Designing a nanobody against a Paraburkholderia acyl carrier protein

An acidic surface with exposed hydrocarbon poses two chemical problems at once. A binder has to cover the nonpolar side chains, here Leu35, Val38 and Met42 of the target, while accommodating the carboxylates around them, Asp33, Asp36, Glu39 and Asp46, which are costly to strip of water. The target is an acyl carrier protein from Paraburkholderia, and the binder is a nanobody of 123 residues. None of these binders has been made or assayed, and all structures and outcomes are computed.

Target sequence: MIETAVQKAIALQFGLGDASVNLDAPLSEYDADSLDLVELVMTIEDELDIEIPDDEFGDITLGTKLAGLTGRKLVEIATKFKG

Starting binder: QVQLVESGGGLVQAGGSLRLSCAASGSGFEIKHAGWYRQAPGKERELVAAIFGASYANYADSVKGRFTISRDNAKNTVYLQMNSLKPEDTAVYYCNFFIRDTDGDYYQGERYWGKGTPVTVSS

Computed backbone of the complex, before any changes:
Amino acid sequence: MIETAVQKAIALQFGLGDASVNLDAPLSEYDADSLDLVELVMTIEDELDIEIPDDEFGDITLGTKLAGLTGRKLVEIATKFKG
Amino acid sequence: QVQLVESGGGLVQAGGSLRLSCAASGSGFEIKHAGWYRQAPGKERELVAAIFGASYANYADSVKGRFTISRDNAKNTVYLQMNSLKPEDTAVYYCNFFIRDTDGDYYQGERYWGKGTPVTVSS
Repeated sequence: MIETAVQKAIALQFGLGDASVNLDAPLSEYDADSLDLVELVMTIEDELDIEIPDDEFGDITLGTKLAGLTGRKLVEIATKFKG
Repeated sequence: QVQLVESGGGLVQAGGSLRLSCAASGSGFEIKHAGWYRQAPGKERELVAAIFGASYANYADSVKGRFTISRDNAKNTVYLQMNSLKPEDTAVYYCNFFIRDTDGDYYQGERYWGKGTPVTVSS
């Protein structure tokens, strides 16, 4: 499932256990930066066997801090490309 | 395998400029994104500039307008042009490439870090 893949990717990126990740929490709670986001996206692409176009990042990553971006938003984006 | 070589750091007077370079060597990979982090003594490491794709760049507020990140894809090299340097820019600067192996053995991307290059800005 897409939600599970995103939760797993966030857990792996930030060293969280297998506890469920709150998809509605801002990624900034993990001190995520825009390069953390890139790695998360690539992990999601690999898990779901999809490609997410780079211009999706331009709307999400304003500056080097992630302004309120959530795992839920990543689920929405991945759903667009999962076909 | 990928190795990162940083250069360009050193001591500079406030108001001066430095250009950092970070070159990735090796083959069989695709560089997706790159960035520069810095860590001052007693501080957390912070991302100061990142470049996505061909030309999308993001900057920390503290360096915006003074630092410019760029890349040369033919040389697998990323640059950080640092202008109008201030003493608070003093830190060790680390380049970071997010690299995706094109072979089947590495279907997830990995971060590769440079060893760091010290930058000291004197007042």

Numbering is sequential along each chain, with no antibody scheme applied. Initially, the binder's framework residues Tyr37 and Leu47 lie against target Asp33 and Leu35, His33 and Phe52 cover target Val38, and Arg100 and Arg111 in CDR3 form salt bridges. Each step mutates the parent sequence, meaning the best binder so far.

Step 1. Relative to the parent sequence, His33Ile + Tyr59Ser + Arg100Tyr + Arg111Tyr is predicted to bind worse. The variant cannot be placed reliably and is dropped. In the parent, His33 of CDR1 rests on target Leu35 and Val38, Arg100 pairs with target Asp46, and Arg111 with target Asp36 and Glu39. Tyrosine cannot replace these charges, which may explain the decline.

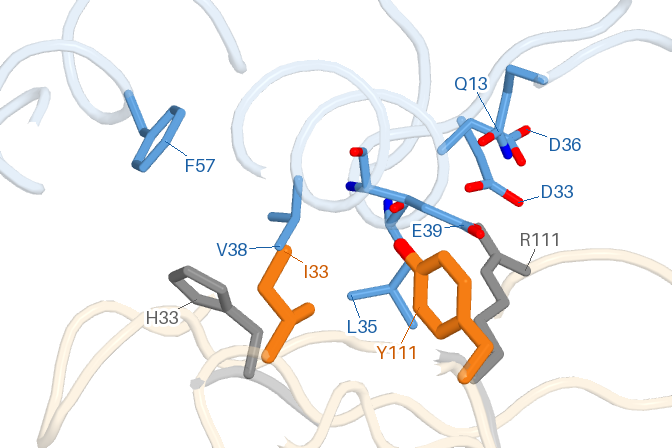
His33Ile and Arg111Tyr near target Leu35, Asp36, Val38 and Glu39, with the variant laid onto the parent's pose (old side chains gray, new ones orange, target blue). In every panel, a dashed line is a polar contact in that particular model; only those that persist from model to model count as bonds in the text.

Step 2. Ala57Thr + Asn58Asp + Phe98Ile + Asp101Val raises predicted binding and gives the new parent sequence. In CDR3, Ile98 keeps the phenylalanine's packing on target Glu39 and Met42 and also reaches Leu35. In CDR2, position 58 trades hydrogen bonds to target Thr61 and Gly63 for one to the Leu62 backbone. Positions 57 and 101 make no lasting contact. Better nonpolar coverage and the removal of a charge at 101 may both help.

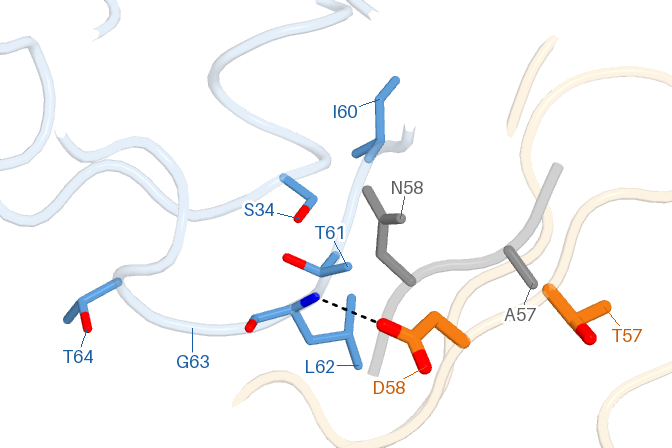
Asn58Asp and Ala57Thr beside target Thr61, Leu62 and Gly63.

Step 3. Computed affinity following Ile99Gly + Arg100Tyr + Tyr106Leu + Arg111Phe decreases sharply. No dependable complex emerges, and the parent stays. Of these CDR3 residues, only Arg111 was firmly engaged, packing on target Leu35 and bridging to Asp36 and Glu39. Phenylalanine would leave those acids without their partner, and glycine may loosen the loop.

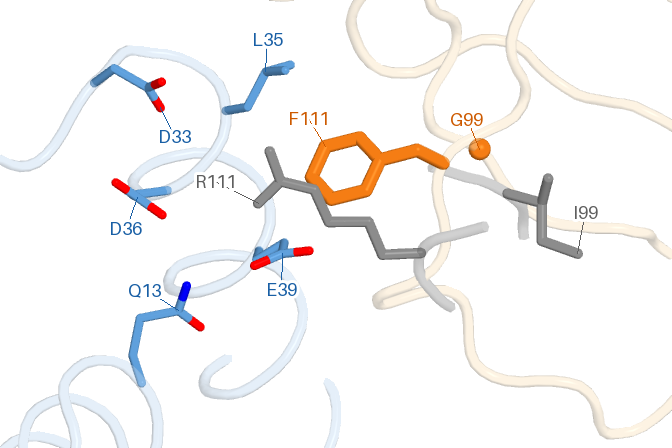
Arg111Phe and Ile99Gly with target Leu35, Asp36 and Glu39.

Step 4. Compared with the parent, His33Arg + Tyr56His + Tyr106Trp + Gln108Asn is expected to bind far worse. Its placement is uncertain, and it is discarded. His33 packed on target Val38 and Gln108 on target Asp46, while neither tyrosine held a contact. Even on an acidic protein, a long charged side chain may be ill suited to a spot facing valine.

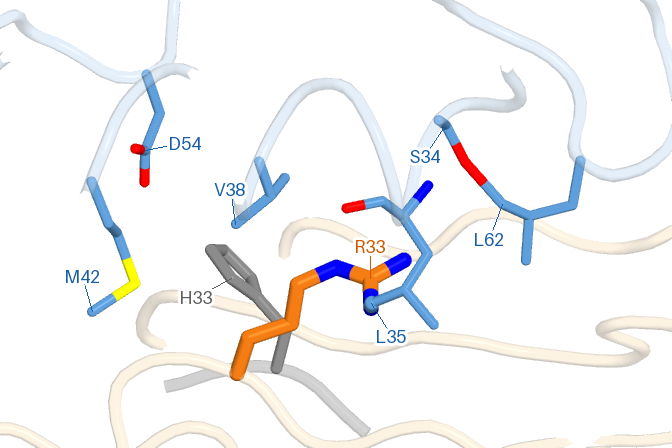
His33Arg with target Leu35, Val38 and Met42.

Step 5. His33Arg + Asp58Pro + Arg100Tyr + Arg111Lys sends modelled binding steeply down. With no credible binding geometry, the variant is rejected. Arginine again replaces the histidine over target Val38, and proline may distort the strand where Asp58 bonded to target Leu62. Lysine keeps the charge at 111 but lacks the broad guanidinium group that served target Asp36 and Glu39.

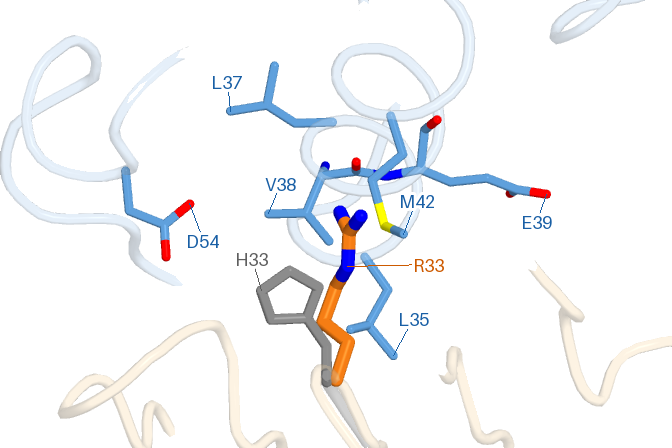
His33Arg near target Val38 and Met42, with the variant laid onto the parent's pose.

Step 6. Predicted affinity after Ala50Gln + Tyr59His + Ile99Arg + Tyr107Trp falls far below the parent's. The complex is unresolved, and the parent is retained. All the original residues only grazed the target, so lost contacts explain little. Glutamine may be too large for position 50, which lay beside target Leu62.

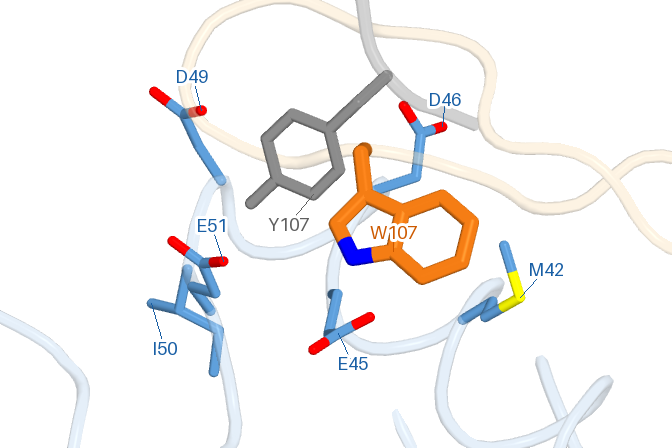
Tyr107Trp near target Met42, Glu45 and Asp46, with the variant laid onto the parent's pose.

Step 7. Against the parent, Phe52Asn + Tyr56Glu is predicted to bind much worse. It finds no settled position and is abandoned. Phe52 of CDR2 covered target Ser34, Leu35, Val38, Ile60 and Leu62, a largely nonpolar surface that a small amide would cover poorly. Glutamate also brings negative charge toward an acidic stretch of the target.

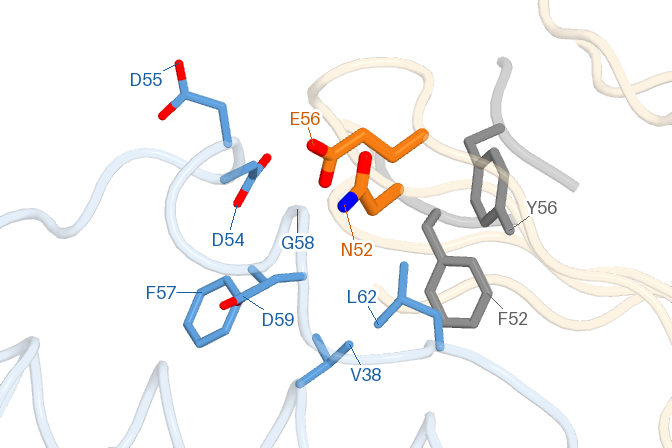
Phe52Asn and Tyr56Glu with target Val38, Asp54, Asp55 and Leu62.

Step 8. Asp58Phe + Arg111His lowers expected binding, so the parent stands. Phe58 packs on target Leu62 without the former hydrogen bond. His111 hydrogen-bonds to target Glu39, but the arginine's salt bridges are gone. The binder shifts, losing the Tyr37 hydrogen bond to target Asp33 and the Leu47 packing on target Asp33 and Leu35. A mostly neutral histidine seems a poor substitute here, although Phe58 may share responsibility.

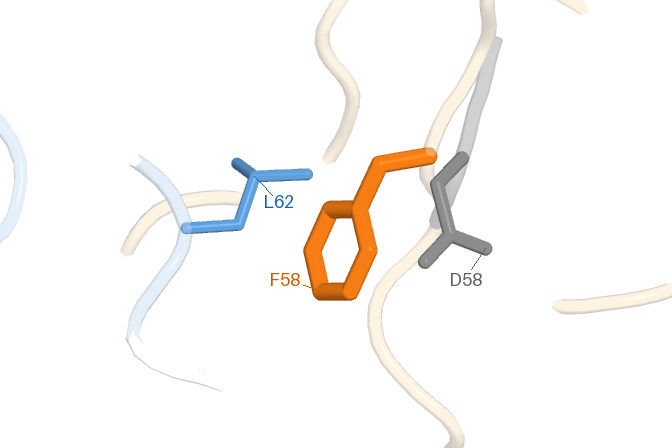
Asp58Phe beside target Leu62, with the old binder laid onto the new pose.

Step 9. Computed affinity following Tyr56Ile increases, and the mutation enters the parent sequence. The tyrosine had no steady partner, whereas isoleucine packs on target Asp54. Nearby, binder Asp58 moves its backbone-directed hydrogen bond from target Leu62 to Thr64 and packs on Gly63 and Thr64, while Leu47 leaves target Leu62 and Phe52 leaves target Ile60. The gain belongs to this single mutation, perhaps because a compact side chain lets CDR2 settle differently.

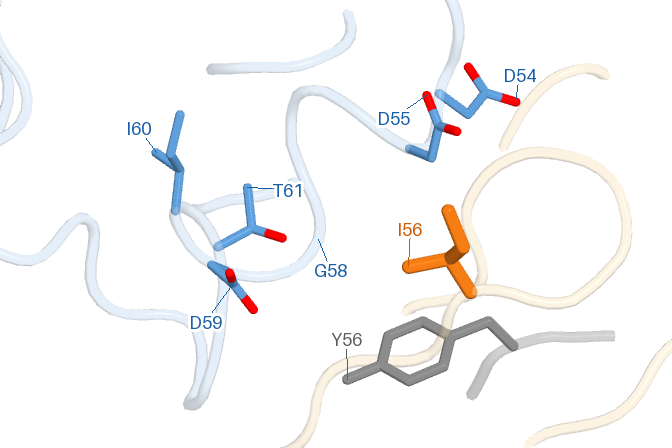
Tyr56Ile with target Asp54, Asp55 and Gly58.

Step 10. Relative to the parent, Phe52Leu is predicted to bind about the same. It is not adopted at this step. Leucine keeps the contact with target Val38 but gives up Ser34 and Leu35. Elsewhere, Arg100 gains packing on target Met42 and Asp58 loses target Thr64. Position 52 apparently does not need an aromatic ring.

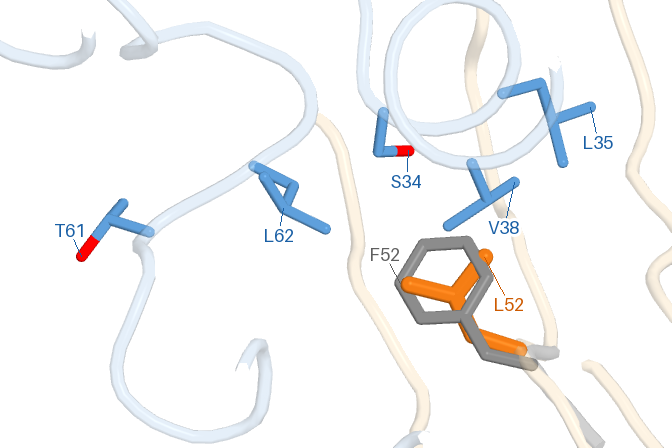
Phe52Leu with target Ser34, Leu35 and Val38.

Step 11. Tyr59Lys + Asn96Arg brings modelled binding down and is set aside. Asn96 only brushed target Leu35, while Arg96 packs on it and forms salt bridges with Asp33, Asp36 and Glu39. However, Arg111 loses its hold on target Leu35 and Asp36, and Lys59 finds no partner. The arginines may be competing for the same acids, so added salt bridges need not be a net gain.

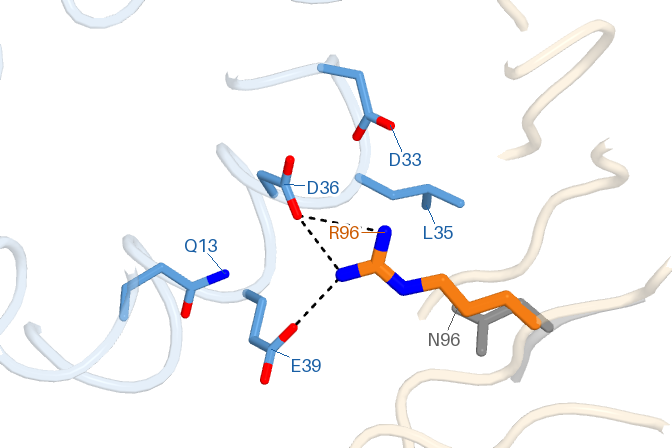
Asn96Arg with target Asp33, Leu35, Asp36 and Glu39.

Step 12. Expected affinity after Asp58Thr + Ile98Asn + Tyr106Ala + Tyr107His decreases greatly. The variant has no trustworthy placement and is dropped. Ile98 lay across target Leu35, Glu39 and Met42, where a polar amide would probably fit badly. Asp58, hydrogen-bonded to target Ser34 and Thr64, is also replaced. The tyrosines were peripheral.

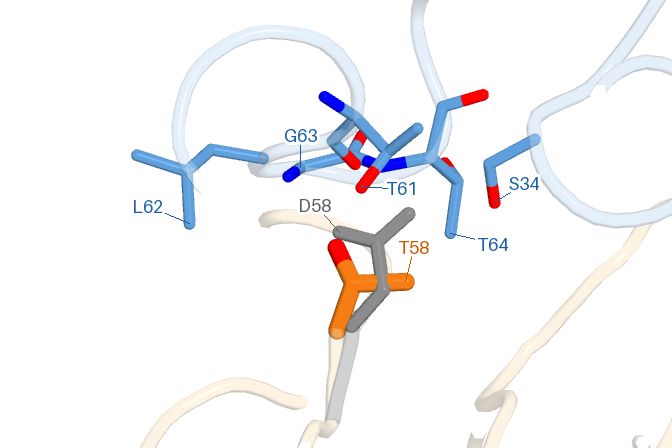
Asp58Thr near target Ser34, Gly63 and Thr64, with the variant laid onto the parent's pose.

Step 13. Beside the parent, His33Tyr + Gly35Met + Phe52Ser + Gly109His is predicted to bind far worse. No convincing complex forms, and the parent continues. His33 and Phe52 both covered target Val38, and serine offers little hydrocarbon for that job. Methionine may also crowd target Leu35, which binder Gly35 just touched.

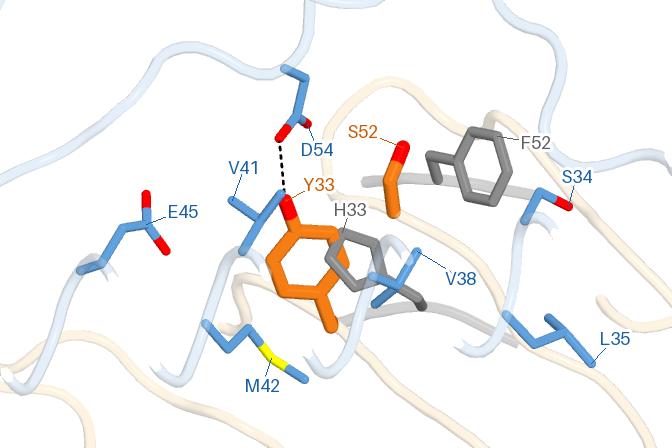
His33Tyr and Phe52Ser with target Ser34, Leu35 and Val38.

Step 14. Tyr59Phe + Arg111Trp cuts computed binding heavily and is rejected. Tryptophan still packs on target Leu35 but cannot form salt bridges with Asp36 and Glu39. The binder moves, Tyr37 loses target Asp33 and Leu35, and binder Glu30 comes close to the like charge of target Asp54. Since Tyr59 was scarcely in contact, losing the arginine is the likelier cause.

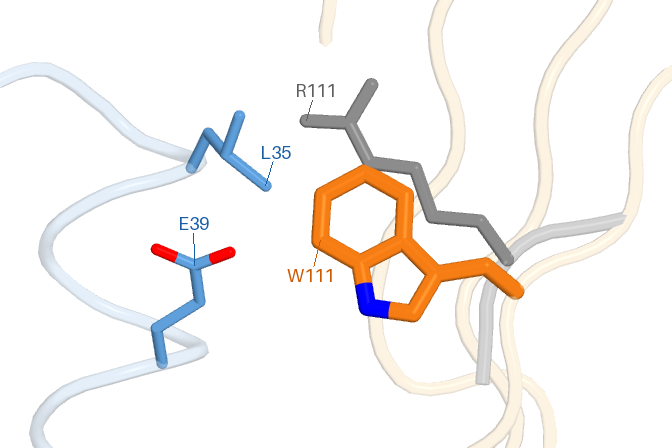
Arg111Trp beside target Leu35 and Glu39, with the old binder laid onto the new pose.

Step 15. Predicted affinity following Phe52Leu + Ile99Val + Gln108Glu + Gly109Ile increases, and all four mutations are carried forward. Gly109 merely skimmed the target, whereas Ile109 packs on target Met42 and Thr43. Arg100 regains its salt bridge with target Asp46, although Lys32 loses one with target Asp54. Leu52 retains target Val38, and Val99 and Glu108 make no stable contact. Phe52Leu was neutral alone, so the new packing at 109 is a plausible, though unproven, source of the gain.

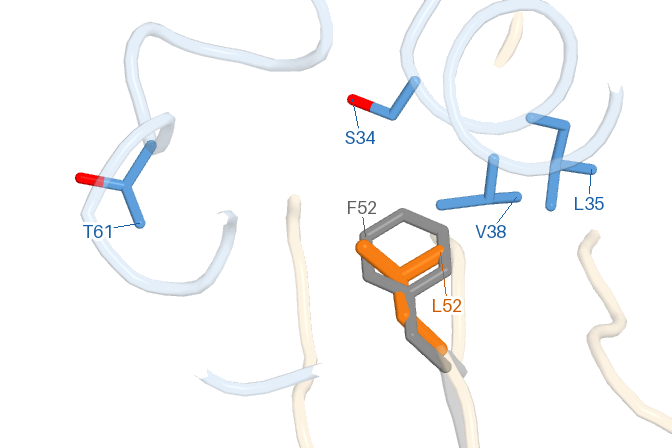
Phe52Leu with target Ser34, Leu35 and Val38.

Step 16. Relative to the parent, Ala54Val + Tyr59Arg is expected to bind about equally, and the parent is kept. Before and after, binder position 54 only grazes target Asp54, and position 59 only grazes target Gly63 and Thr64. These CDR2 side chains seem too peripheral for the changes to matter.

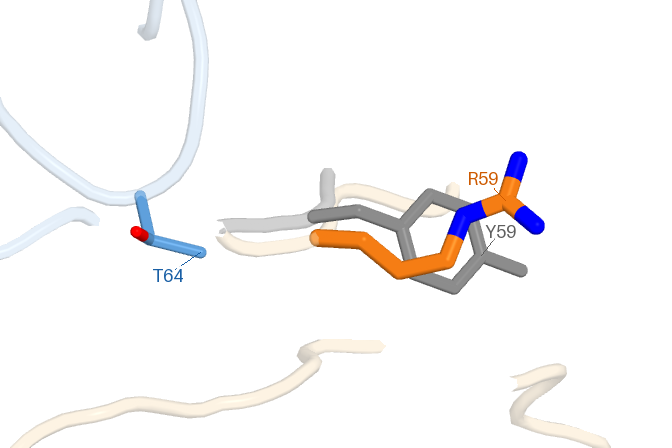
Tyr59Arg beside target Thr64.

Step 17. Ala50Tyr + Arg100Lys drives modelled binding far down. The variant cannot be positioned with confidence and is discarded. Ala50 packed directly on target Leu35, probably leaving no room for a ring. Lysine preserves the charge at 100 but may not reproduce the arginine's salt bridge with target Asp46. The two effects cannot be separated.

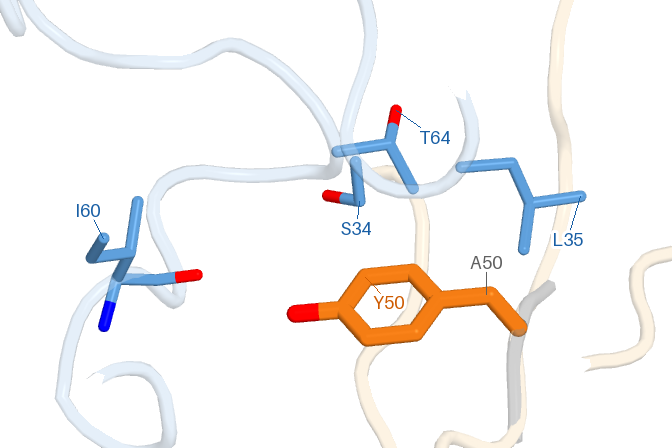
Ala50Tyr near target Ser34 and Leu35, with the variant laid onto the parent's pose.

Step 18. Computed affinity after Asp58Leu + Thr102Tyr increases, and both mutations are kept. Asp58 hydrogen-bonded to target Ser34 and packed on Thr64, while leucine packs on Gly63. Position 102 remains out of contact, and Ile56 leaves target Asp54. The contacts do not explain the improvement, though removing a carboxylate from an acidic interface may help.

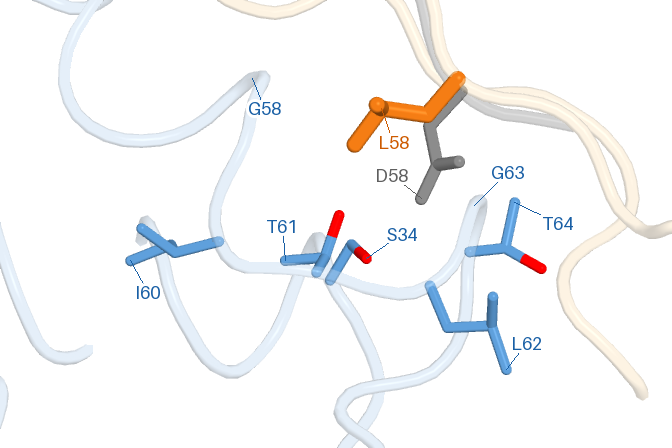
Asp58Leu with target Ser34, Gly63 and Thr64.

The product of step 18 is the best design overall. It is predicted to bind far better than the starting nanobody, with a confidently modelled interface.

Final binder: QVQLVESGGGLVQAGGSLRLSCAASGSGFEIKHAGWYRQAPGKERELVAAILGASITLYADSVKGRFTISRDNAKNTVYLQMNSLKPEDTAVYYCNFIVRVYDGDYYEIERYWGKGTPVTVSS

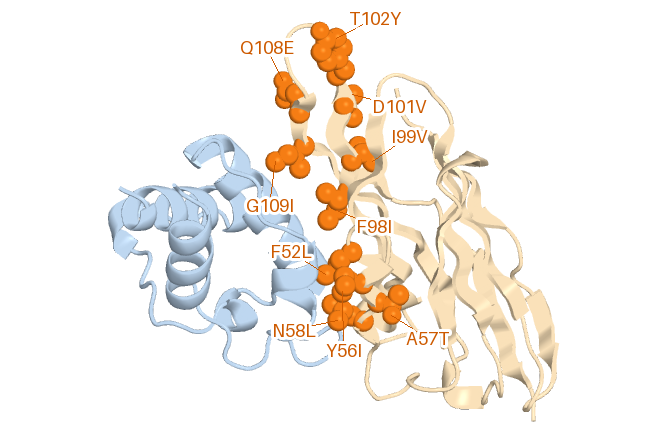
The whole final complex, with the target pale blue, the binder pale orange and side chains that differ from the start as orange spheres.

The predictions favor a binder that covers the target's nonpolar helical surface with modestly sized side chains. Ala50 and Ile98 meet target Leu35, His33 and Leu52 meet target Val38, and Ile98 and Ile109 meet target Met42, joined there by Lys32. Position 52 accepts leucine or phenylalanine. Toward the edge, isoleucine is favored at 56, finally resting on target Asp55, and leucine is accommodated at 58 against target Gly63.

Charge is favored in particular places: Arg111 with target Asp36 and Glu39, and Arg100 with target Asp46. Every variant replacing either arginine has lower predicted binding, although each carries other mutations too. The framework contacts also appear worth preserving, with Tyr37 hydrogen-bonded to target Asp33 and Leu47 against target Leu35 and Thr64.

On the same combined evidence, the predictions argue against bulk at 50, small polar residues at 52 or 98, replacement of His33, and an extra arginine at 96 that competes for acids already paired.